Client: The target is a GIY-YIG domain-containing protein from Hyphomicrobiales: MSNLPFRPYTSVSPPTILWHGQSGVRYPFELWPIGTVFRDHPGVYIFCKPAANGNWDAVYIGETKSFQSRLTDGLAQHHQWVSIVHCGASHLCVMHVPGGLTLRERIETDLRRHIKTPCNLQ

The starting antibody Fv is: VH: QVQLVQSGAEVKKPGSSVKVSCKASGGSILFLFFIWVRQAPGQGLEWMGRIMLNSGFANYAQKFQGRVTITADKSTTTAYMELSSLRSEDTAVYYCARANFYIGANVLDDWGQGTLVTVSS VL: DIQMTQSPSTLSASVGDRVTITCRASQSIGKLLAWYQQKPGKAPKLLIYKASSLQSGVPSRFSGSGSGTEFTLTISSLQPDDFATYYCQQAAVIPATFGQGTKLEIK

The predicted pose of the binder on its target:
Amino acid sequence: MSNLPFRPYTSVSPPTILWHGQSGVRYPFELWPIGTVFRDHPGVYIFCKPAANGNWDAVYIGETKSFQSRLTDGLAQHHQWVSIVHCGASHLCVMHVPGGLTLRERIETDLRRHIKTPCNLQ
Amino acid sequence: QVQLVQSGAEVKKPGSSVKVSCKASGGSILFLFFIWVRQAPGQGLEWMGRIMLNSGFANYAQKFQGRVTITADKSTTTAYMELSSLRSEDTAVYYCARANFYIGANVLDDWGQGTLVTVSS
Amino acid sequence: DIQMTQSPSTLSASVGDRVTITCRASQSIGKLLAWYQQKPGKAPKLLIYKASSLQSGVPSRFSGSGSGTEFTLTISSLQPDDFATYYCQQAAVIPATFGQGTKLEIK
Repeated sequence: MSNLPFRPYTSVSPPTILWHGQSGVRYPFELWPIGTVFRDHPGVYIFCKPAANGNWDAVYIGETKSFQSRLTDGLAQHHQWVSIVHCGASHLCVMHVPGGLTLRERIETDLRRHIKTPCNLQ
Repeated sequence: QVQLVQSGAEVKKPGSSVKVSCKASGGSILFLFFIWVRQAPGQGLEWMGRIMLNSGFANYAQKFQGRVTITADKSTTTAYMELSSLRSEDTAVYYCARANFYIGANVLDDWGQGTLVTVSS
Repeated sequence: DIQMTQSPSTLSASVGDRVTITCRASQSIGKLLAWYQQKPGKAPKLLIYKASSLQSGVPSRFSGSGSGTEFTLTISSLQPDDFATYYCQQAAVIPATFGQGTKLEIK
């Protein structure tokens, strides 16, 4: 059962997208459109766009102590925002990770090592 | 400040379609969501849908799903709202607006002048 | 969808009066509420966002408060320019629904 406090201010259940790390771990992310109002929770996020065959291409992979701060209130000040938008990102994948910075960075690195980004922003 | 200029008033027959345009200029338009809101005579405001200009990704209120199509042309910074299968109840002023990410993705700080669409037999 | 209910539907007041308009959300929206002013024949104008933040260029006699499901818009000393219809809007989820409006009329 997902923890509802980490989700946006909606009761609609989002699609789940599995992203693969270099370690072989498959990480479950929730898929939300850009502009979604997120709550104050830590985790890993992936800006993405549609790909052929109904899959998704990653544009930028990051971590944050606050989805609300990074992906809602501070979205336009994100240091890669101009590049992310120019690459055609339309969505965000988010995965709640409550275990602290070291864990979030480990997951972020594992994903970045495996996943190619079309605009090579990482 | 972003300036939003909409196409002119239209008179339509029931069962037809209307396409309203909204051109943005000035300010920072790279981060622009166009939002469409309508207002029937003497009534309140009704959120219809939005589009992110750069990606072309649109979201619709369920009431309009299947009848409304929102598109955008990045090269002209113009959004379009097309409403099909028109009924007399669709008579309204149609507004476009923009969301300002600095104050909220769903908060409408710039508005077009409105486009009256009259549906009559 | 989140339903937004305003009260009163119509409010009569005189220049100089303090007026309060209330808005109720059908579920918690935190502080993600905006207030708009609309005059006849004109597009709405943003007054307040995030429940209490005043938009640039809006007179300081306008203020907002509240969180969760209950919100208020207050005009501390009504001016002739303030006679208009006022709308609240939840900004937490799409569709970003509006209240039905409150018409503020001269007494």

How does it sit?

Consultant: Every structure and outcome here is computed, not observed. Binder residues are marked VH or VL and numbered sequentially along each chain; unmarked residues are the target's. VH covers the loop around I34, helical residues including W81 and V85, and strand residues S90 and H91. VL meets Y9, T10 and D73.

Client: The first round changes VH F to T at position 33, R to W at 50 and N to W at 106. The originals respectively contact I34 and G35, hydrogen-bond to the I34 backbone, and graze V37. How would engagement change?

Consultant: Predicted engagement weakens greatly, and no reliable pose emerges. Disturbing the hold on the I34 loop is a plausible cause.

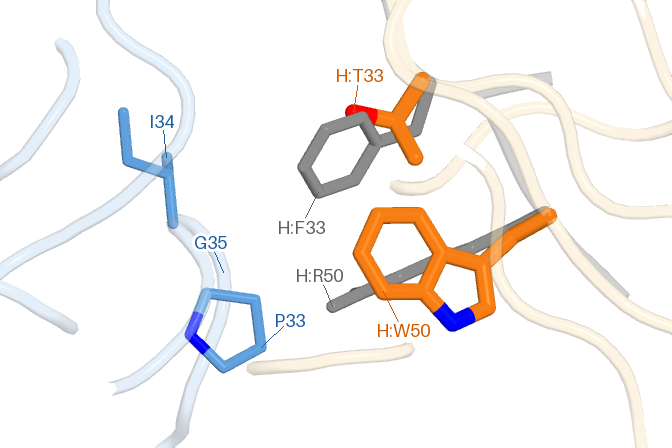
VH R to W at 50 and F to T at 33, overlaid on the earlier pose, with old side chains gray, new ones orange and target P33, I34 and G35 blue. Dashes in these pictures mark polar contacts in a single prediction; the text follows the consensus of the predictions, so the two can differ.

Client: Take VH L to I at position 30, F to A at 31 and A to P at 105, whose originals touch V85, W81 and G35 respectively. Does the binder become less sticky?

Consultant: No, it is predicted to be stickier, and becomes the working design. VH I30 grazes W81 and V82, VH A31 keeps W81, and VH P105 adds V37. Proline may also stiffen its loop, though the credit cannot be separated.

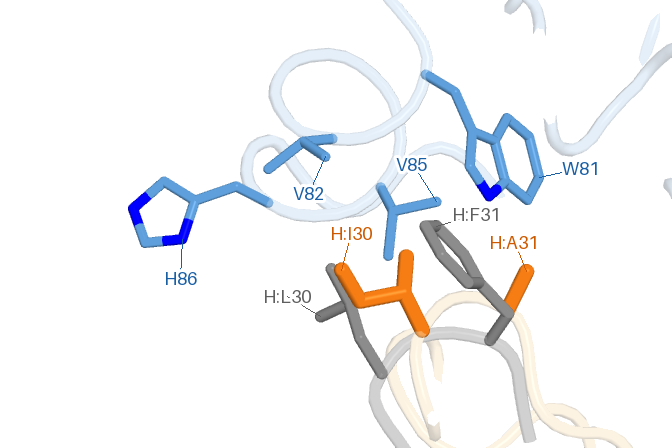
VH L to I at 30 and F to A at 31, beside target W81, V82 and V85.

Client: Do VH A to Q at position 31, R to F at 50 and F to L at 101 push affinity up or down? The first site touches W81, the second the I34 backbone, the third I34 and L75.

Consultant: Far down, by prediction, with no trustworthy pose. Phenylalanine cannot supply arginine's hydrogen bond, which may contribute.

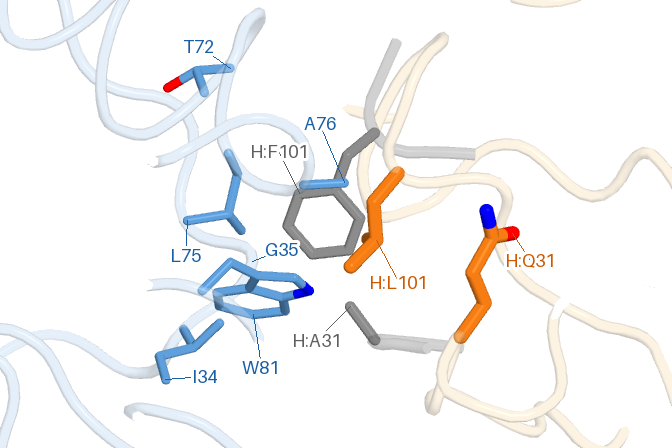
VH F to L at 101 and A to Q at 31, near target I34, L75 and W81.

Client: VH F to G at position 101 removes the ring against I34 and L75, while VL A to T at 92 alters a Y9 contact. Does this outperform the working design?

Consultant: No, it is predicted to underperform. VH G101 only skims D73, L75 and A76. VL T92 adds V37, but VH P105 loses V37 and VL L32 loses Y9. Glycine probably leaves a gap and a looser loop.

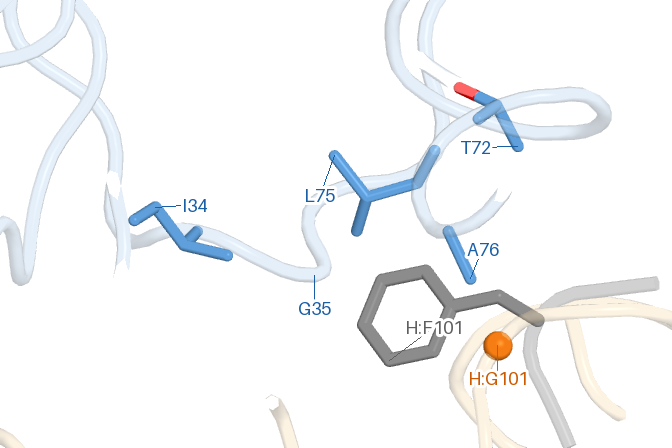
VH F to G at 101, near target I34 and L75.

Client: How would VH F to Q at position 33, S to H at 55 and P to N at 105 change engagement? The phenylalanine meets I34 and G35, the serine S90, and the proline G35 and V37.

Consultant: Modelled engagement falls sharply, leaving the pose uncertain. Polar amides may suit the greasy I34 and V37 poorly.

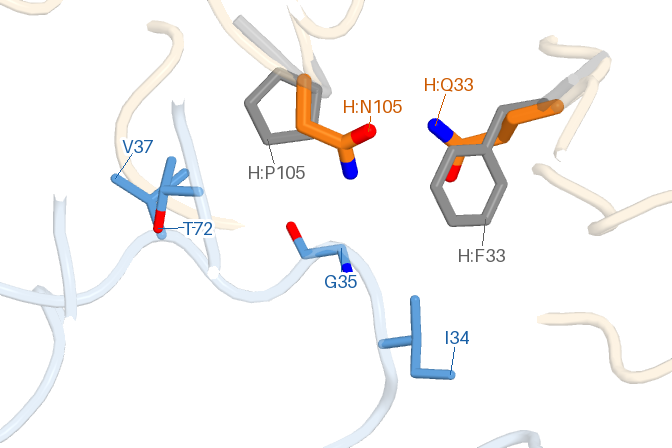
VH P to N at 105 and F to Q at 33, overlaid on the earlier pose by target I34, G35 and V37.

Client: Consider VH M to L at position 52, VH Y to F at 102 and VL K to Q at 50. The methionine touches I34, the tyrosine A76 and Q77, and the lysine forms a salt bridge with D73. Is the variant less sticky?

Consultant: Yes, much less in the prediction. Both VH replacements keep those contacts, but VL Q50 merely brushes D73. Losing the charge pair is a possible, unisolated cause.

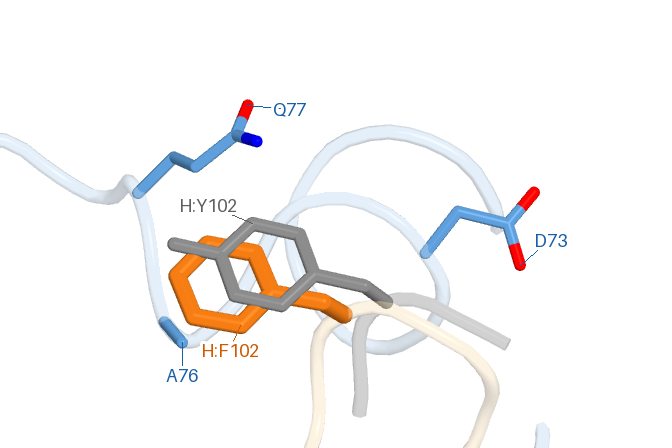
VH Y to F at 102, beside target D73, A76 and Q77.

Client: VH F to V at position 57 alters a contact with P33 and H91, alongside VL L to Q at 32 and A to R at 92, both against Y9. Does affinity rise or fall?

Consultant: Computed affinity falls steeply, without a dependable pose. Losing a ring and crowding Y9 with polar groups could both hurt.

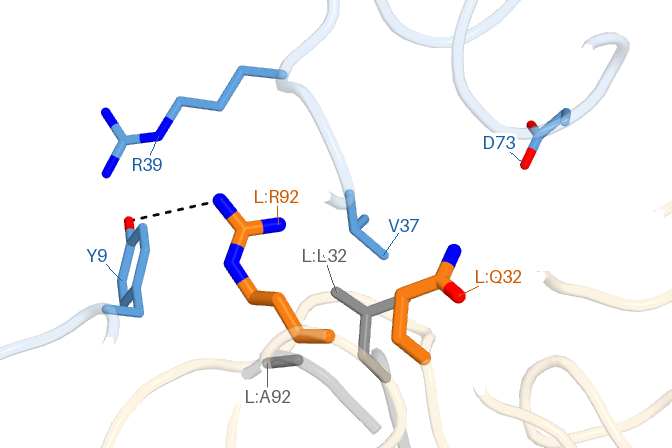
VL A to R at 92 and L to Q at 32, near target Y9, V37 and R39.

Client: Next come VH F to L at position 33, on I34 and G35; VH P to R at 105, on G35 and V37; and VL I to R at 29, grazing Y9. Does this beat the working design?

Consultant: No, predicted binding is far poorer and the placement unresolved. The I34 loop may prefer a flat ring and compact proline against it.

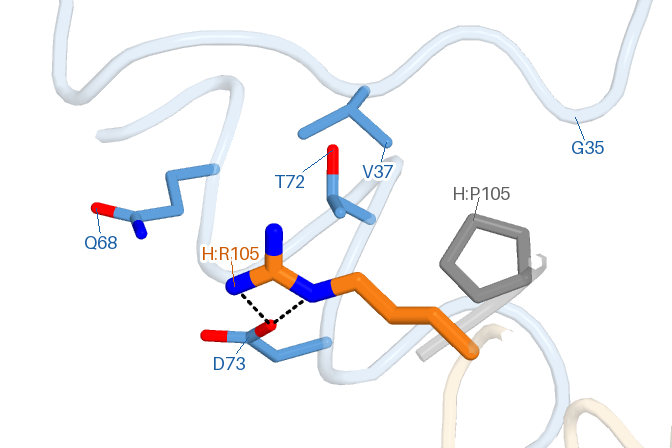
VH P to R at 105, near target G35, V37 and T72.

Client: What happens to engagement with VH A to M at position 31, against W81, and VL G to Y at 30, just reaching Y9?

Consultant: It is expected to weaken. VL Y30 reaches F6, but VH M31 only brushes A76 and W81, and VH P105 loses V37. Methionine may be too long to settle there.

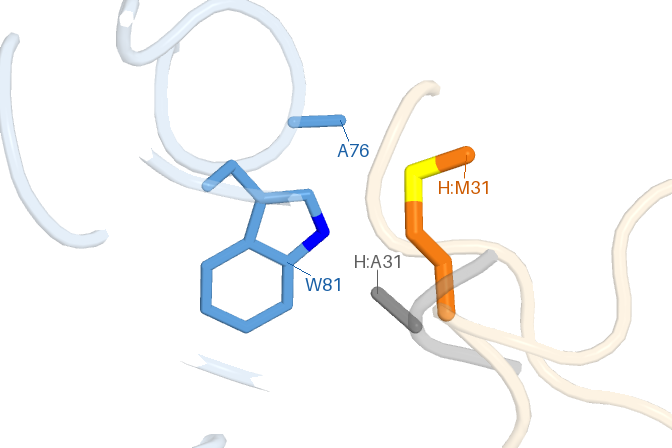
VH A to M at 31, beside target A76 and W81.

Client: VH Y to S at position 102 removes a ring from A76 and Q77. VL P to E at 95 and A to T at 96 replace residues without steady contacts. Is this less sticky?

Consultant: No, it is modelled as stickier, and all three carry forward. VH S102 just grazes D73, while VL I94 gains P33 and G35 and VH F57 loses P33. The VL substitutions still lack steady contacts, but may reposition their neighbour.

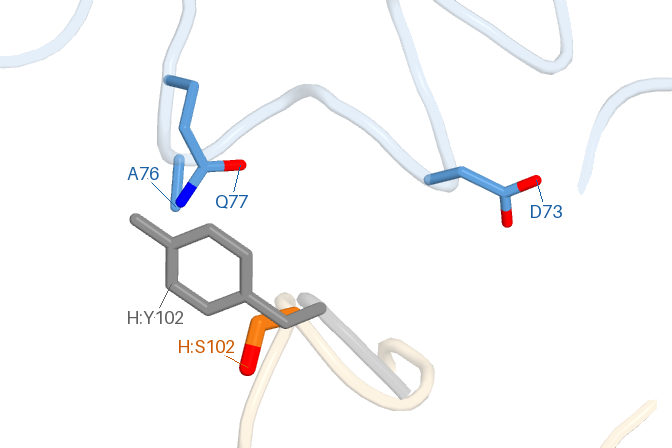
VH Y to S at 102, near target D73, A76 and Q77.

Client: Which way does affinity go with VH M to I at position 52, VL A to T at 91 and VL V to Q at 93? The methionine now touches I34 and V85, the alanine grazes V37, and the valine meets Y9 and T10.

Consultant: Up, by prediction, making this the working design. VH I52 meets S90, VL T91 still grazes V37, and VL Q93 hydrogen-bonds to the Y9 backbone. VH F33 gains W81 and VH S55 shifts from S90 to G88. These gains may outweigh VH F101 losing I34 and VH P105 losing G35.

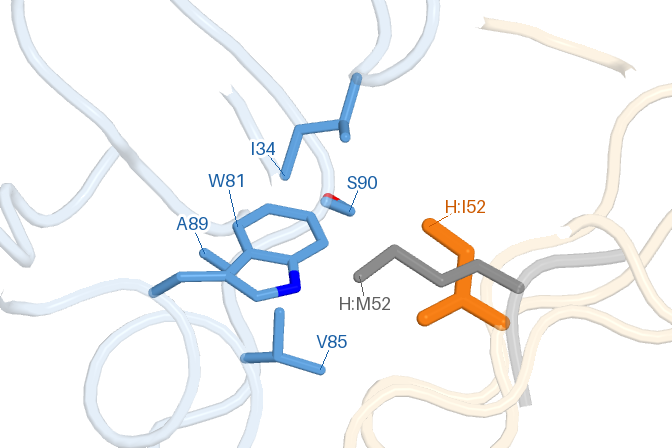
VH M to I at 52, among target I34, V85 and S90.

Client: Suppose we combine VH S to L at position 55, on G88; VL S to D at 28, skimming Y9; and VL I to K at 94, on P33, G35 and T36. Does that outperform the working design?

Consultant: No, it is predicted to underperform badly. VH L55 adds A89, but VL K94 holds no steady contact, and VH F33 loses I34 amid wider rearrangement. Lysine probably cannot replace isoleucine's nonpolar fit.

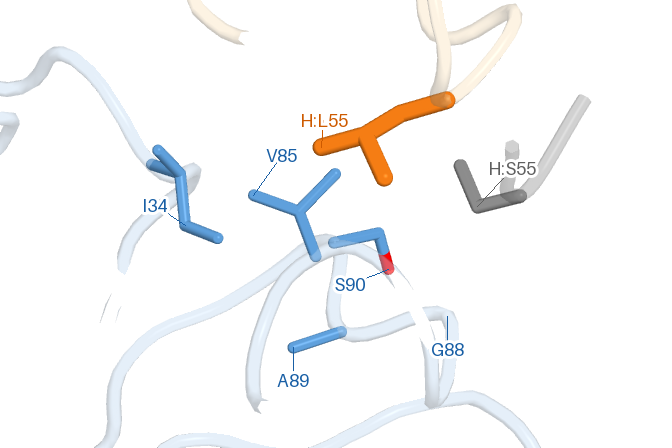
VH S to L at 55, beside target G88, A89 and S90.

Client: How would VH F to I at position 33 and R to W at 50 affect engagement? The ring lies against I34 and W81, and the arginine bonds to the I34 backbone.

Consultant: Computed engagement weakens greatly. VH I33 has no lasting contact, and VH W50 rests on I34 and G35 without the hydrogen bond. VH I52 also loses S90, and VL L32 loses V37. Tryptophan's bulk apparently cannot compensate.

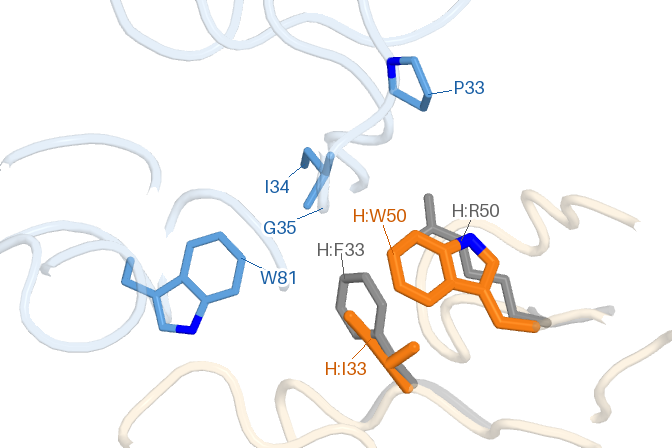
VH R to W at 50 and F to I at 33, near target I34, G35 and W81.

Client: With VH I to L at position 29, which lacks steady contact, and VH N to A at 54, on V85 and H86, is the binder less sticky?

Consultant: No, the prediction is stickier, and both are kept. VH L29 still has no regular partner, VH A54 keeps V85, and VH I30 picks up H86. Alanine may let the loop settle against the helix, though the contacts explain little.

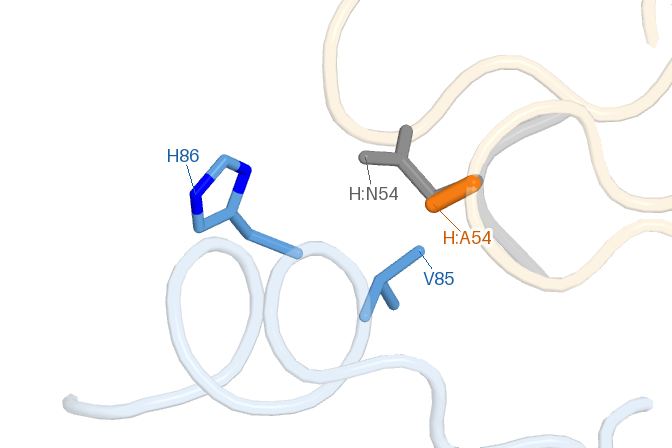
VH N to A at 54, beside target V85 and H86.

Client: Which design is best overall?

Consultant: That one, predicted to bind far better than the start, with a confidently modelled interface: VH: QVQLVQSGAEVKKPGSSVKVSCKASGGSLIALFFIWVRQAPGQGLEWMGRIILASGFANYAQKFQGRVTITADKSTTTAYMELSSLRSEDTAVYYCARANFSIGPNVLDDWGQGTLVTVSS VL: DIQMTQSPSTLSASVGDRVTITCRASQSIGKLLAWYQQKPGKAPKLLIYKASSLQSGVPSRFSGSGSGTEFTLTISSLQPDDFATYYCQQTAQIETTFGQGTKLEIK

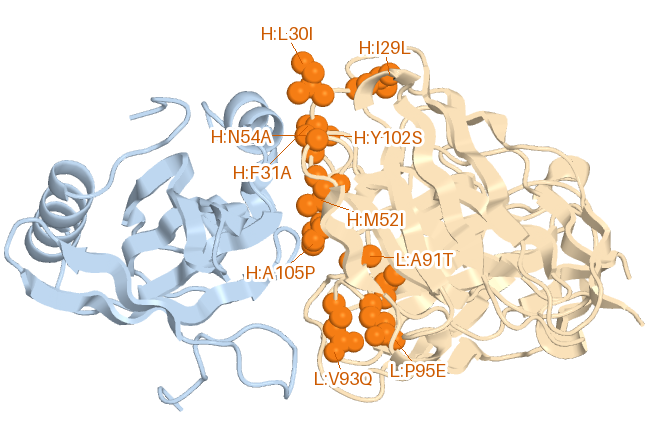
The final complex, with the target pale blue, the binder pale orange and side chains that differ from the start as orange spheres.

Client: What does this target want from a binder?

Consultant: The predictions favor nonpolar packing supported by hydrogen bonds to the target's backbone, from VH R50 to I34 and VL Q93 to Y9. Around the P33 to V37 stretch, they favor aromatic VH F33 and F101, compact VH P105 and aliphatic VL I94. The W81 to H86 helix suits VH I30 and small VH A31 and A54. VH I52, S55 and F57 cover G88 to H91, while nonpolar VL L32 and A92 flank Y9.

Because substitutions come in groups, individual preferences remain inferences. Still, the predictions argue against replacing VH F33 or R50, shrinking VH F101, lengthening VH A31, or putting polar side chains at VH 105 or VL 94. Neutralizing VL K50 also deserves caution, although its salt bridge is not among the final contacts.